# Designing a nanobody against dynein light chain roadblock

The target is dynein light chain roadblock, a small subunit of the dynein motor, here from the fish group Percomorphaceae.

Target sequence, possibly a single domain: MAEVEETLKRIQAQKGVQGLIIVNSDGIPIRSTLDNTSTVHYAGLIHQLVMKARSTIRDIDPLNDLTFLRLRSKKNEIMIAPDKDYFMIVIQNPSD

The site combines a helix carrying Thr7, Arg10 and Ile11, a hydrophobic strand surface including Met79, Ala81, Met88 and Val90, the acidic Asp83, and loop residues such as Gln14 and Phe68. The binder is a 126-residue nanobody that reaches it mainly through CDR2 and CDR3.

Starting nanobody: QVQLVESGGGLVQAGGSLRLSCAASGRTFSIKAMGWFRQAPGKEREIVGAIIIIFDLTYYADSVRGRVTISRDYAQNTVYLQMNSLKPEDTAVYYCAALGRFLIEGLLNPAEYDYWGQGTQVTVSS

Computed backbone of the complex, before any changes:
Amino acid sequence: MAEVEETLKRIQAQKGVQGLIIVNSDGIPIRSTLDNTSTVHYAGLIHQLVMKARSTIRDIDPLNDLTFLRLRSKKNEIMIAPDKDYFMIVIQNPSD
Amino acid sequence: QVQLVESGGGLVQAGGSLRLSCAASGRTFSIKAMGWFRQAPGKEREIVGAIIIIFDLTYYADSVRGRVTISRDYAQNTVYLQMNSLKPEDTAVYYCAALGRFLIEGLLNPAEYDYWGQGTQVTVSS
Repeated sequence: MAEVEETLKRIQAQKGVQGLIIVNSDGIPIRSTLDNTSTVHYAGLIHQLVMKARSTIRDIDPLNDLTFLRLRSKKNEIMIAPDKDYFMIVIQNPSD
Repeated sequence: QVQLVESGGGLVQAGGSLRLSCAASGRTFSIKAMGWFRQAPGKEREIVGAIIIIFDLTYYADSVRGRVTISRDYAQNTVYLQMNSLKPEDTAVYYCAALGRFLIEGLLNPAEYDYWGQGTQVTVSS
């Protein structure tokens, strides 16, 4: 537990990283570098988006699976990497 | 399925620099993270640093923070460990390892890594 929190803090300290959230398969945040309100907001919205994206990929090709989702917006970039039991959300400055 | 080959080890004087390379081949698209570990004689293997590939995010152990940098060459599937201001206590066999699943909790734990290189010796003389 303390090792995971320390690891997240060190990764968060990297230039351009605004936030890191780890979410379980039910959409419940397990770890976050953000305040509670932002964490719950991101986790809930991103969980629904990931579920839809996974179903879309599988509807196109039932033998396929979602591995990465990137959202680029005016103010930031949100990257999501699902793994069977969890997915990680990284919010960072826009990259070029 | 994935093969890792380290290179760039050798003898260097204290205060010097060395760049290690870890070339990956095989099913490299399955690699989610790469770790650099080291093992000195009579000691357990310890994390030096790691990179979460898809996010391009890095972690460094306290003992080397500020002195090492992990970078990658996407075209050649190679990860580098740049080590500066080397000290005699940095003497060890350095291993690269690859993790095929996304797991922050396991990033620092050698037991969680799926693939390992053969190791390359780094010796820092005083």

Both chains are numbered sequentially, without an antibody numbering scheme. Every structure here is predicted, and every statement about binding comes from computation on those structures, not from measurement. Each candidate carries mutations in the template, the best nanobody so far, and is compared with it.

## The two loops on the strands and helix

The first candidate is I52Y/F55Y, in CDR2, and predicted binding is greatly reduced. In the template, Ile52 grazes the target's Ile11, while Phe55 lies against target residues Phe68, Met79, Ala81, Met88 and Val90. The candidate has no reliable modelled pose. A hydroxyl buried in that greasy patch could be costly, as could extra bulk at 52, but the two cannot be separated.

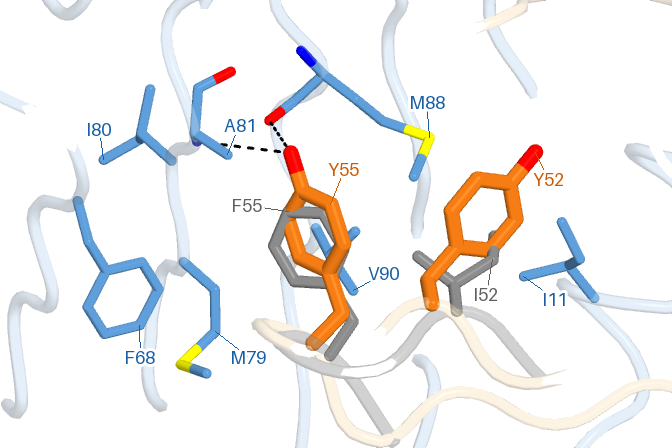
I52Y/F55Y near the target's Ile11, Phe68, Met79 and Met88, with old side chains gray, new ones orange and target residues blue. Throughout, dashed lines are the polar contacts of just the one model drawn; the text follows the consensus of the predictions, so the two can differ.

L57V/T58S/E105M/L107P also gives sharply reduced predicted binding. The template's Leu57 contacts target Ile11, Gln14 and Val90, and its Thr58 hydrogen-bonds to Gln14. In CDR3, Glu105 touches target Val4, and Leu107 skims the helix. Shorter CDR2 side chains or a proline-stiffened CDR3 might loosen the fit, but without a dependable pose the cause stays open.

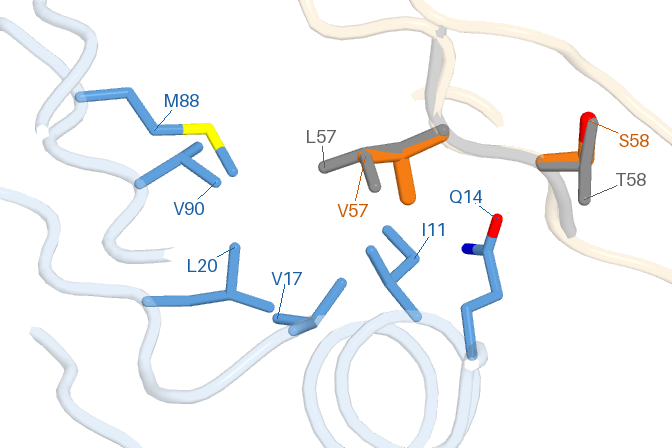
L57V and T58S, laid onto the template's pose, near target Ile11, Gln14, Val17 and Val90.

With I52L/F102G, predicted binding is improved. Leu52 settles against target Ile11, which Ile52 only brushed. Gly102 gives up the ring's contact with target Asp83 but keeps the backbone hydrogen bond to it. Binder Lys32 and Phe55 gain hydrogen bonds, to target Pro82 and Gln92 respectively. Better hydrophobic fit, relief of crowding or both may be responsible. This pair becomes the template.

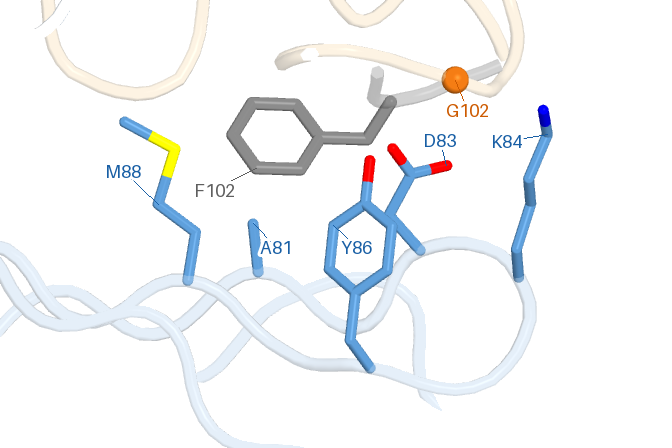
F102G beside target Asp83, Tyr86 and Met88.

Predicted binding is heavily reduced by F55Y/L57E, and no trustworthy pose emerges. The template's Phe55 covers the target strands, and its Leu57 meets target Ile11, Gln14 and Val17. Adding a hydroxyl and a charge to this largely nonpolar area probably strips them of water without offering good partners.

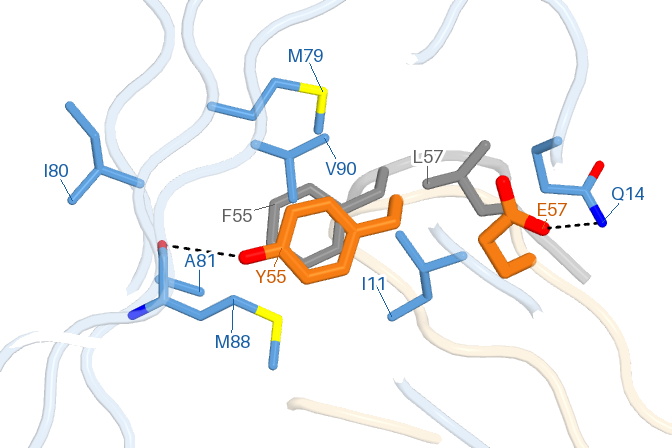
F55Y/L57E among target Ile11, Gln14, Met79, Met88 and Val90.

L57Y/L103M likewise leaves predicted binding much reduced, with the pose uncertain. Besides replacing Leu57, it changes CDR3's Leu103, which touches target Met88 and makes backbone hydrogen bonds to Asp83 and Tyr86. Tyrosine may fit poorly where leucine sat, although the methionine could also contribute.

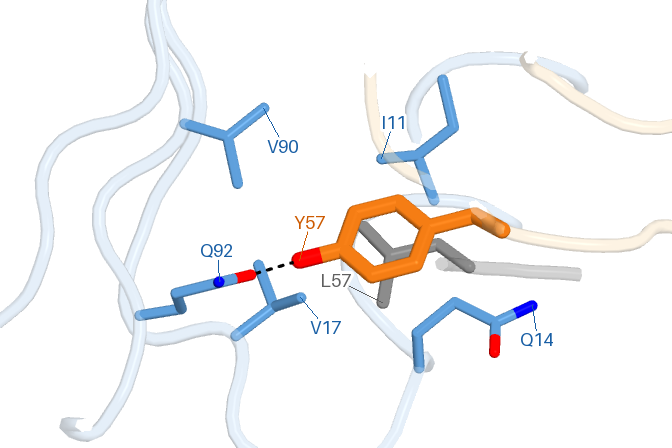
L57Y near target Ile11, Gln14, Val17 and Val90.

For F55I alone, predicted binding is strongly reduced. Ile55 keeps contact with target Met79 but loses Ala81, Met88 and Val90, along with the backbone hydrogen bond to Gln92. Binder Thr58 and Tyr60 also lose hydrogen bonds, to target Gln14 and Arg10 respectively. Hydrophobicity by itself seems insufficient: a short, branched side chain cannot cover what the flat ring does.

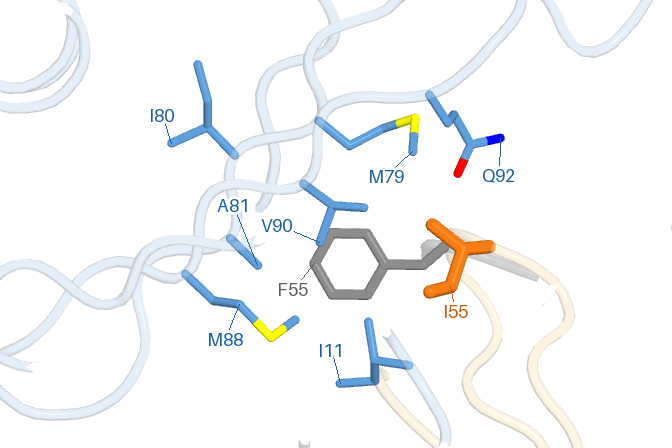
F55I facing target Met79, Ala81, Met88 and Val90.

T58W/Y59N/G102E/L103G spans both loops, and predicted binding is reduced by a wide margin. Trp58 leans on target Gln14, keeping the backbone hydrogen bond but not the side-chain one. Asn59 swaps tyrosine's packing against target Thr7 and Arg10 for hydrogen bonds. Glu102 touches target Ala81, and both it and Gly103 lose their backbone bonds around Asp83. The new polar contacts apparently do not repay these losses.

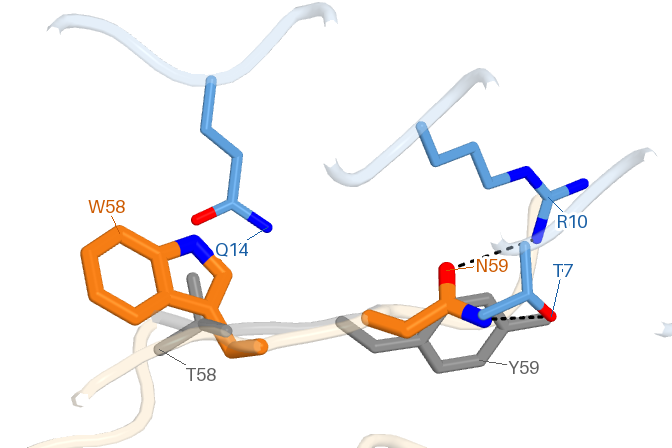
T58W and Y59N beside target Thr7, Arg10 and Gln14.

## CDR2 along the rim

I54Q is a single mutation, and predicted binding is improved. Like isoleucine, Gln54 rests against target Phe68, but it also hydrogen-bonds to the backbone of Thr67. Binder Phe55 regains contact with Phe68 while losing its bond to Gln92. Glutamine plausibly suits this edge because its carbon stem can pack while its amide finds a polar partner. Gln54 is carried forward.

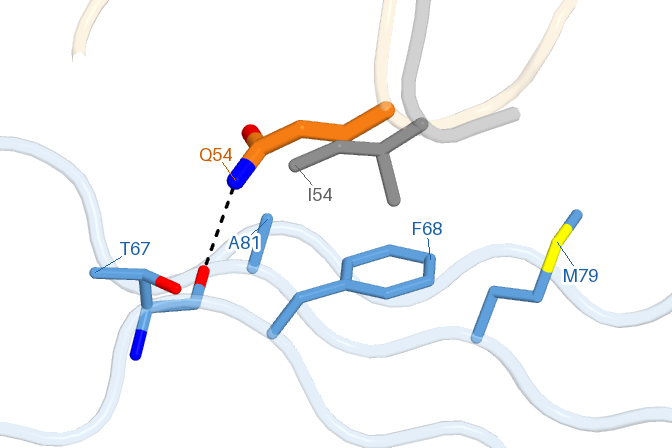
I54Q next to target Thr67 and Phe68.

Predicted binding is improved again with T58P/Y59L. Pro58 retains the backbone hydrogen bond to target Gln14, and Leu59 lies along Arg10 as tyrosine did. Elsewhere, binder Leu52 reaches target Met88 and Ile104 reaches Tyr86, while like-charge approaches to target Glu6 and Arg10 disappear. Proline may steady the loop, though neither mutation is tested alone. Both enter the template.

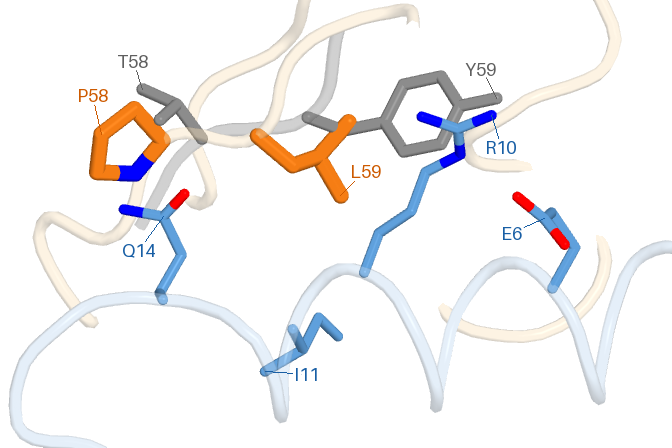
T58P/Y59L near target Glu6, Arg10, Ile11 and Gln14.

## CDR3 around Asp83

G102L on its own gives reduced predicted binding. Leu102 adds a backbone hydrogen bond to target Tyr86 and nestles against Asp83, Tyr86 and Met88. However, binder Lys32 loses its bond to target Pro82, Leu103 its bond to Asp83, and Ile104 its contact with Val4. Gains at the mutated residue may be outweighed by disturbance nearby.

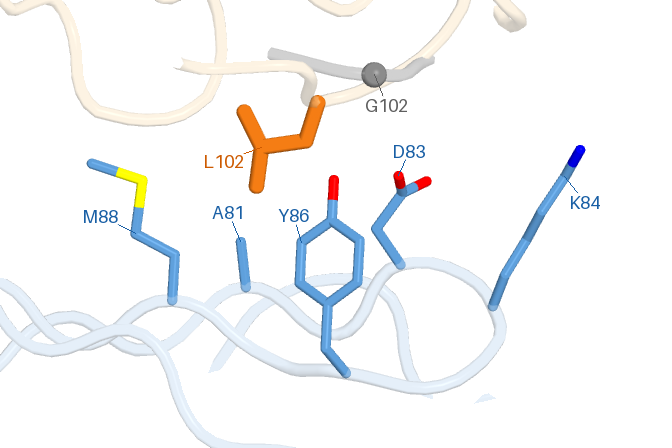
G102L among target Asp83, Tyr86 and Met88.

The same mutation returns in A33I/L59Y/G102L/G106A, and predicted binding is improved. Leu102 again makes backbone bonds to target Asp83 and Tyr86 and touches Met88. The restored Tyr59 stretches across target Thr7, Arg10 and Ile11, where leucine met only Arg10. Neither Ile33 in CDR1 nor Ala106 in CDR3 touches the target consistently, so any effect of theirs is probably on loop shape. Since G102L alone was unfavorable, the gain appears to depend on its companions. All four are kept.

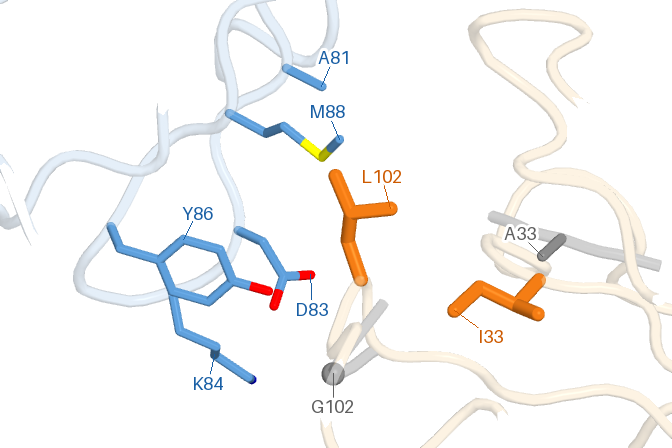
G102L and A33I, shown with target Asp83, Tyr86 and Met88.

After L102F, predicted binding is steeply reduced. Phe102 still touches target Asp83 and Met88 but lacks the backbone bond to Tyr86. Its neighbor Arg101 loses a salt bridge to Asp83, together with its packing against Asp83 and Lys84. The rigid ring seems to displace this stretch of CDR3.

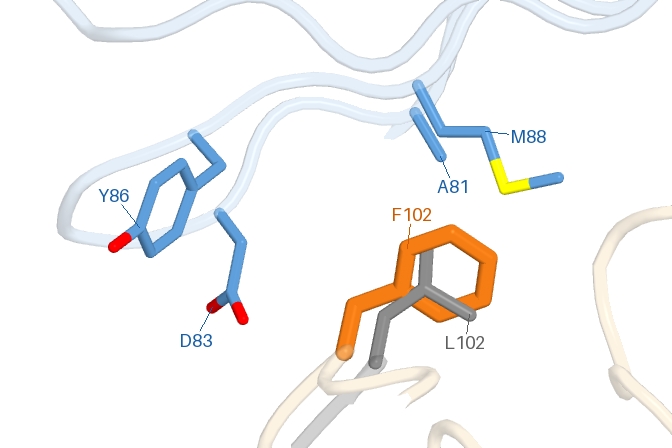
L102F near target Ala81, Asp83, Tyr86 and Met88.

R101E/L102M also produces greatly reduced predicted binding. Met102 reproduces leucine's contacts, whereas Glu101 trades the salt bridge with target Asp83 for one with Lys84. That points to the charge reversal as the likelier cause, without isolating it.

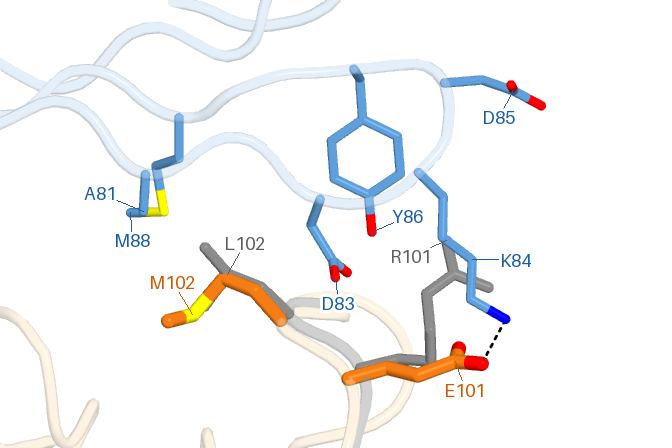
R101E/L102M beside target Asp83, Lys84 and Tyr86.

G100L leaves predicted binding essentially unchanged. Glycine and leucine alike make only glancing contact with target Asp83, so the added side chain appears to find little to grip. The template keeps Gly100.

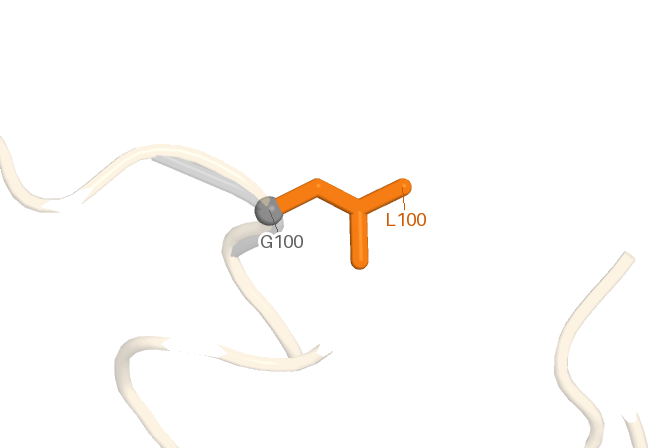
G100L, with no target residue close enough to be drawn.

## The hydrophobic center and its charged border

With Q54Y/F55K/G100N/I104Y, predicted binding is drastically reduced and no convincing pose is found. The template's Gln54 bonds to target Thr67, Phe55 covers the strands, Gly100 is peripheral, and Ile104 fits against target Thr7, Leu8 and Met88. Burying lysine's charge at 55 is a likely problem, but tyrosine could also crowd the space at 104.

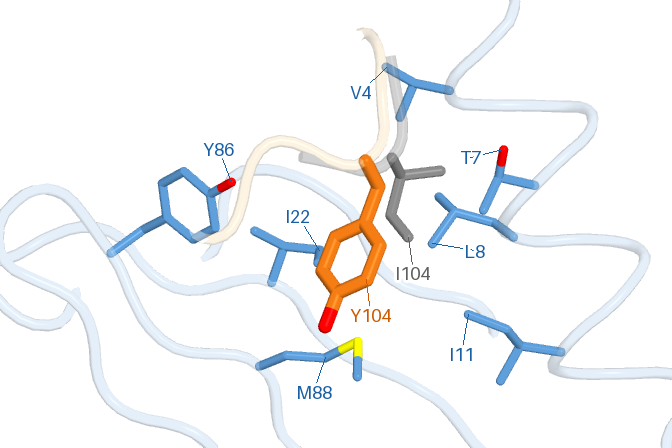
I104Y near target Thr7, Leu8, Ile22 and Met88.

Predicted binding is reduced for F55M/L103Y. Met55 reaches the same target residues as phenylalanine. Tyr103 replaces leucine's packing against target Tyr86 with a backbone hydrogen bond, and binder Leu57 loses target Val17. The contacts do not clearly explain the decline, though flexible methionine may fill the patch less snugly.

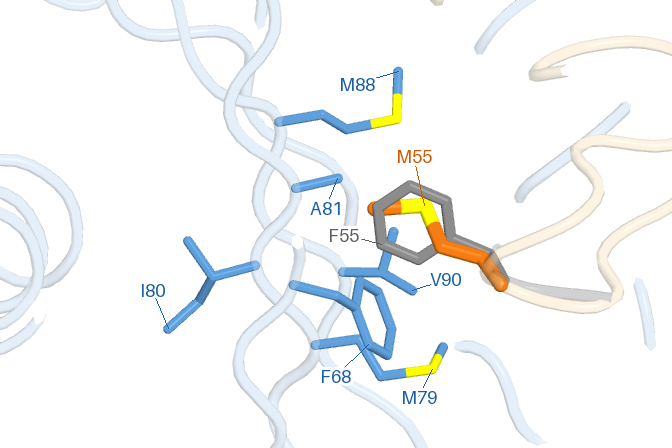
F55M against target Phe68, Met79, Ala81, Met88 and Val90.

K32E/R101D turns two basic residues acidic, and predicted binding is severely reduced. Lys32 was only marginally in contact with target Asp83, while Arg101 formed a salt bridge with it. Now Glu32 and Asp101 both bring negative charge close to Asp83, and binder Tyr60 loses its backbone bond to target Arg10. Asp101 pairs with target Lys84, but this seems too little to offset the repulsion.

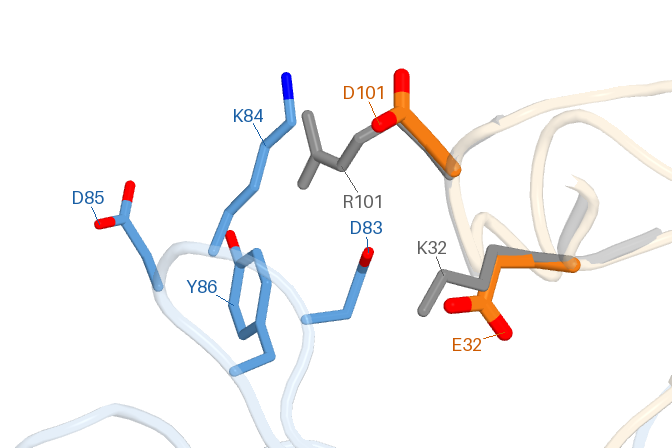
K32E/R101D near target Asp83 and Lys84.

## What the target asks of a binder

The best design is the template established by A33I/L59Y/G102L/G106A. Relative to the start it carries A33I/I52L/I54Q/T58P/F102L/G106A. Its predicted binding is greatly improved, and its interface is modelled with confidence.

Final nanobody: QVQLVESGGGLVQAGGSLRLSCAASGRTFSIKIMGWFRQAPGKEREIVGAILIQFDLPYYADSVRGRVTISRDYAQNTVYLQMNSLKPEDTAVYYCAALGRLLIEALLNPAEYDYWGQGTQVTVSS

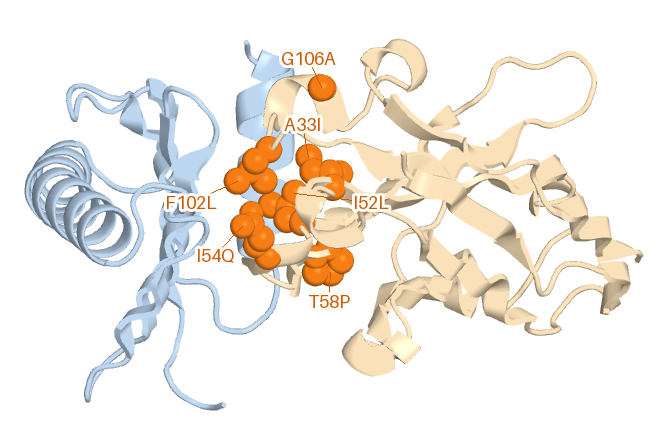
The whole final complex, with the target pale blue, the binder pale orange and side chains that differ from the start as orange spheres.

The predictions favor a hydrophobic center built on binder Phe55, which spans target Phe68, Met79, Ala81, Met88 and Val90. Every candidate replacing it fares worse, although only isoleucine is tested alone. Aliphatic Leu52, Leu57 and Ile104 extend this center toward the target helix, and Leu103 rests on target Tyr86.

At the rim, they favor a glutamine at 54 that can bond to the backbone of target Thr67. Pro58 sits beside target Gln14, Tyr59 lies along the helix, and the framework's Tyr60 and Asp62 hold target Arg10 through a backbone bond and a salt bridge.

Near target Asp83, they favor a positive Arg101 and a CDR3 backbone able to bond to Asp83 and Tyr86. Position 102 depends on context, with leucine favored only alongside other changes. The features to avoid, by these predictions, are polar or charged groups in the hydrophobic center, a short branched residue at 55, an aromatic ring at 102, and acidic side chains facing Asp83.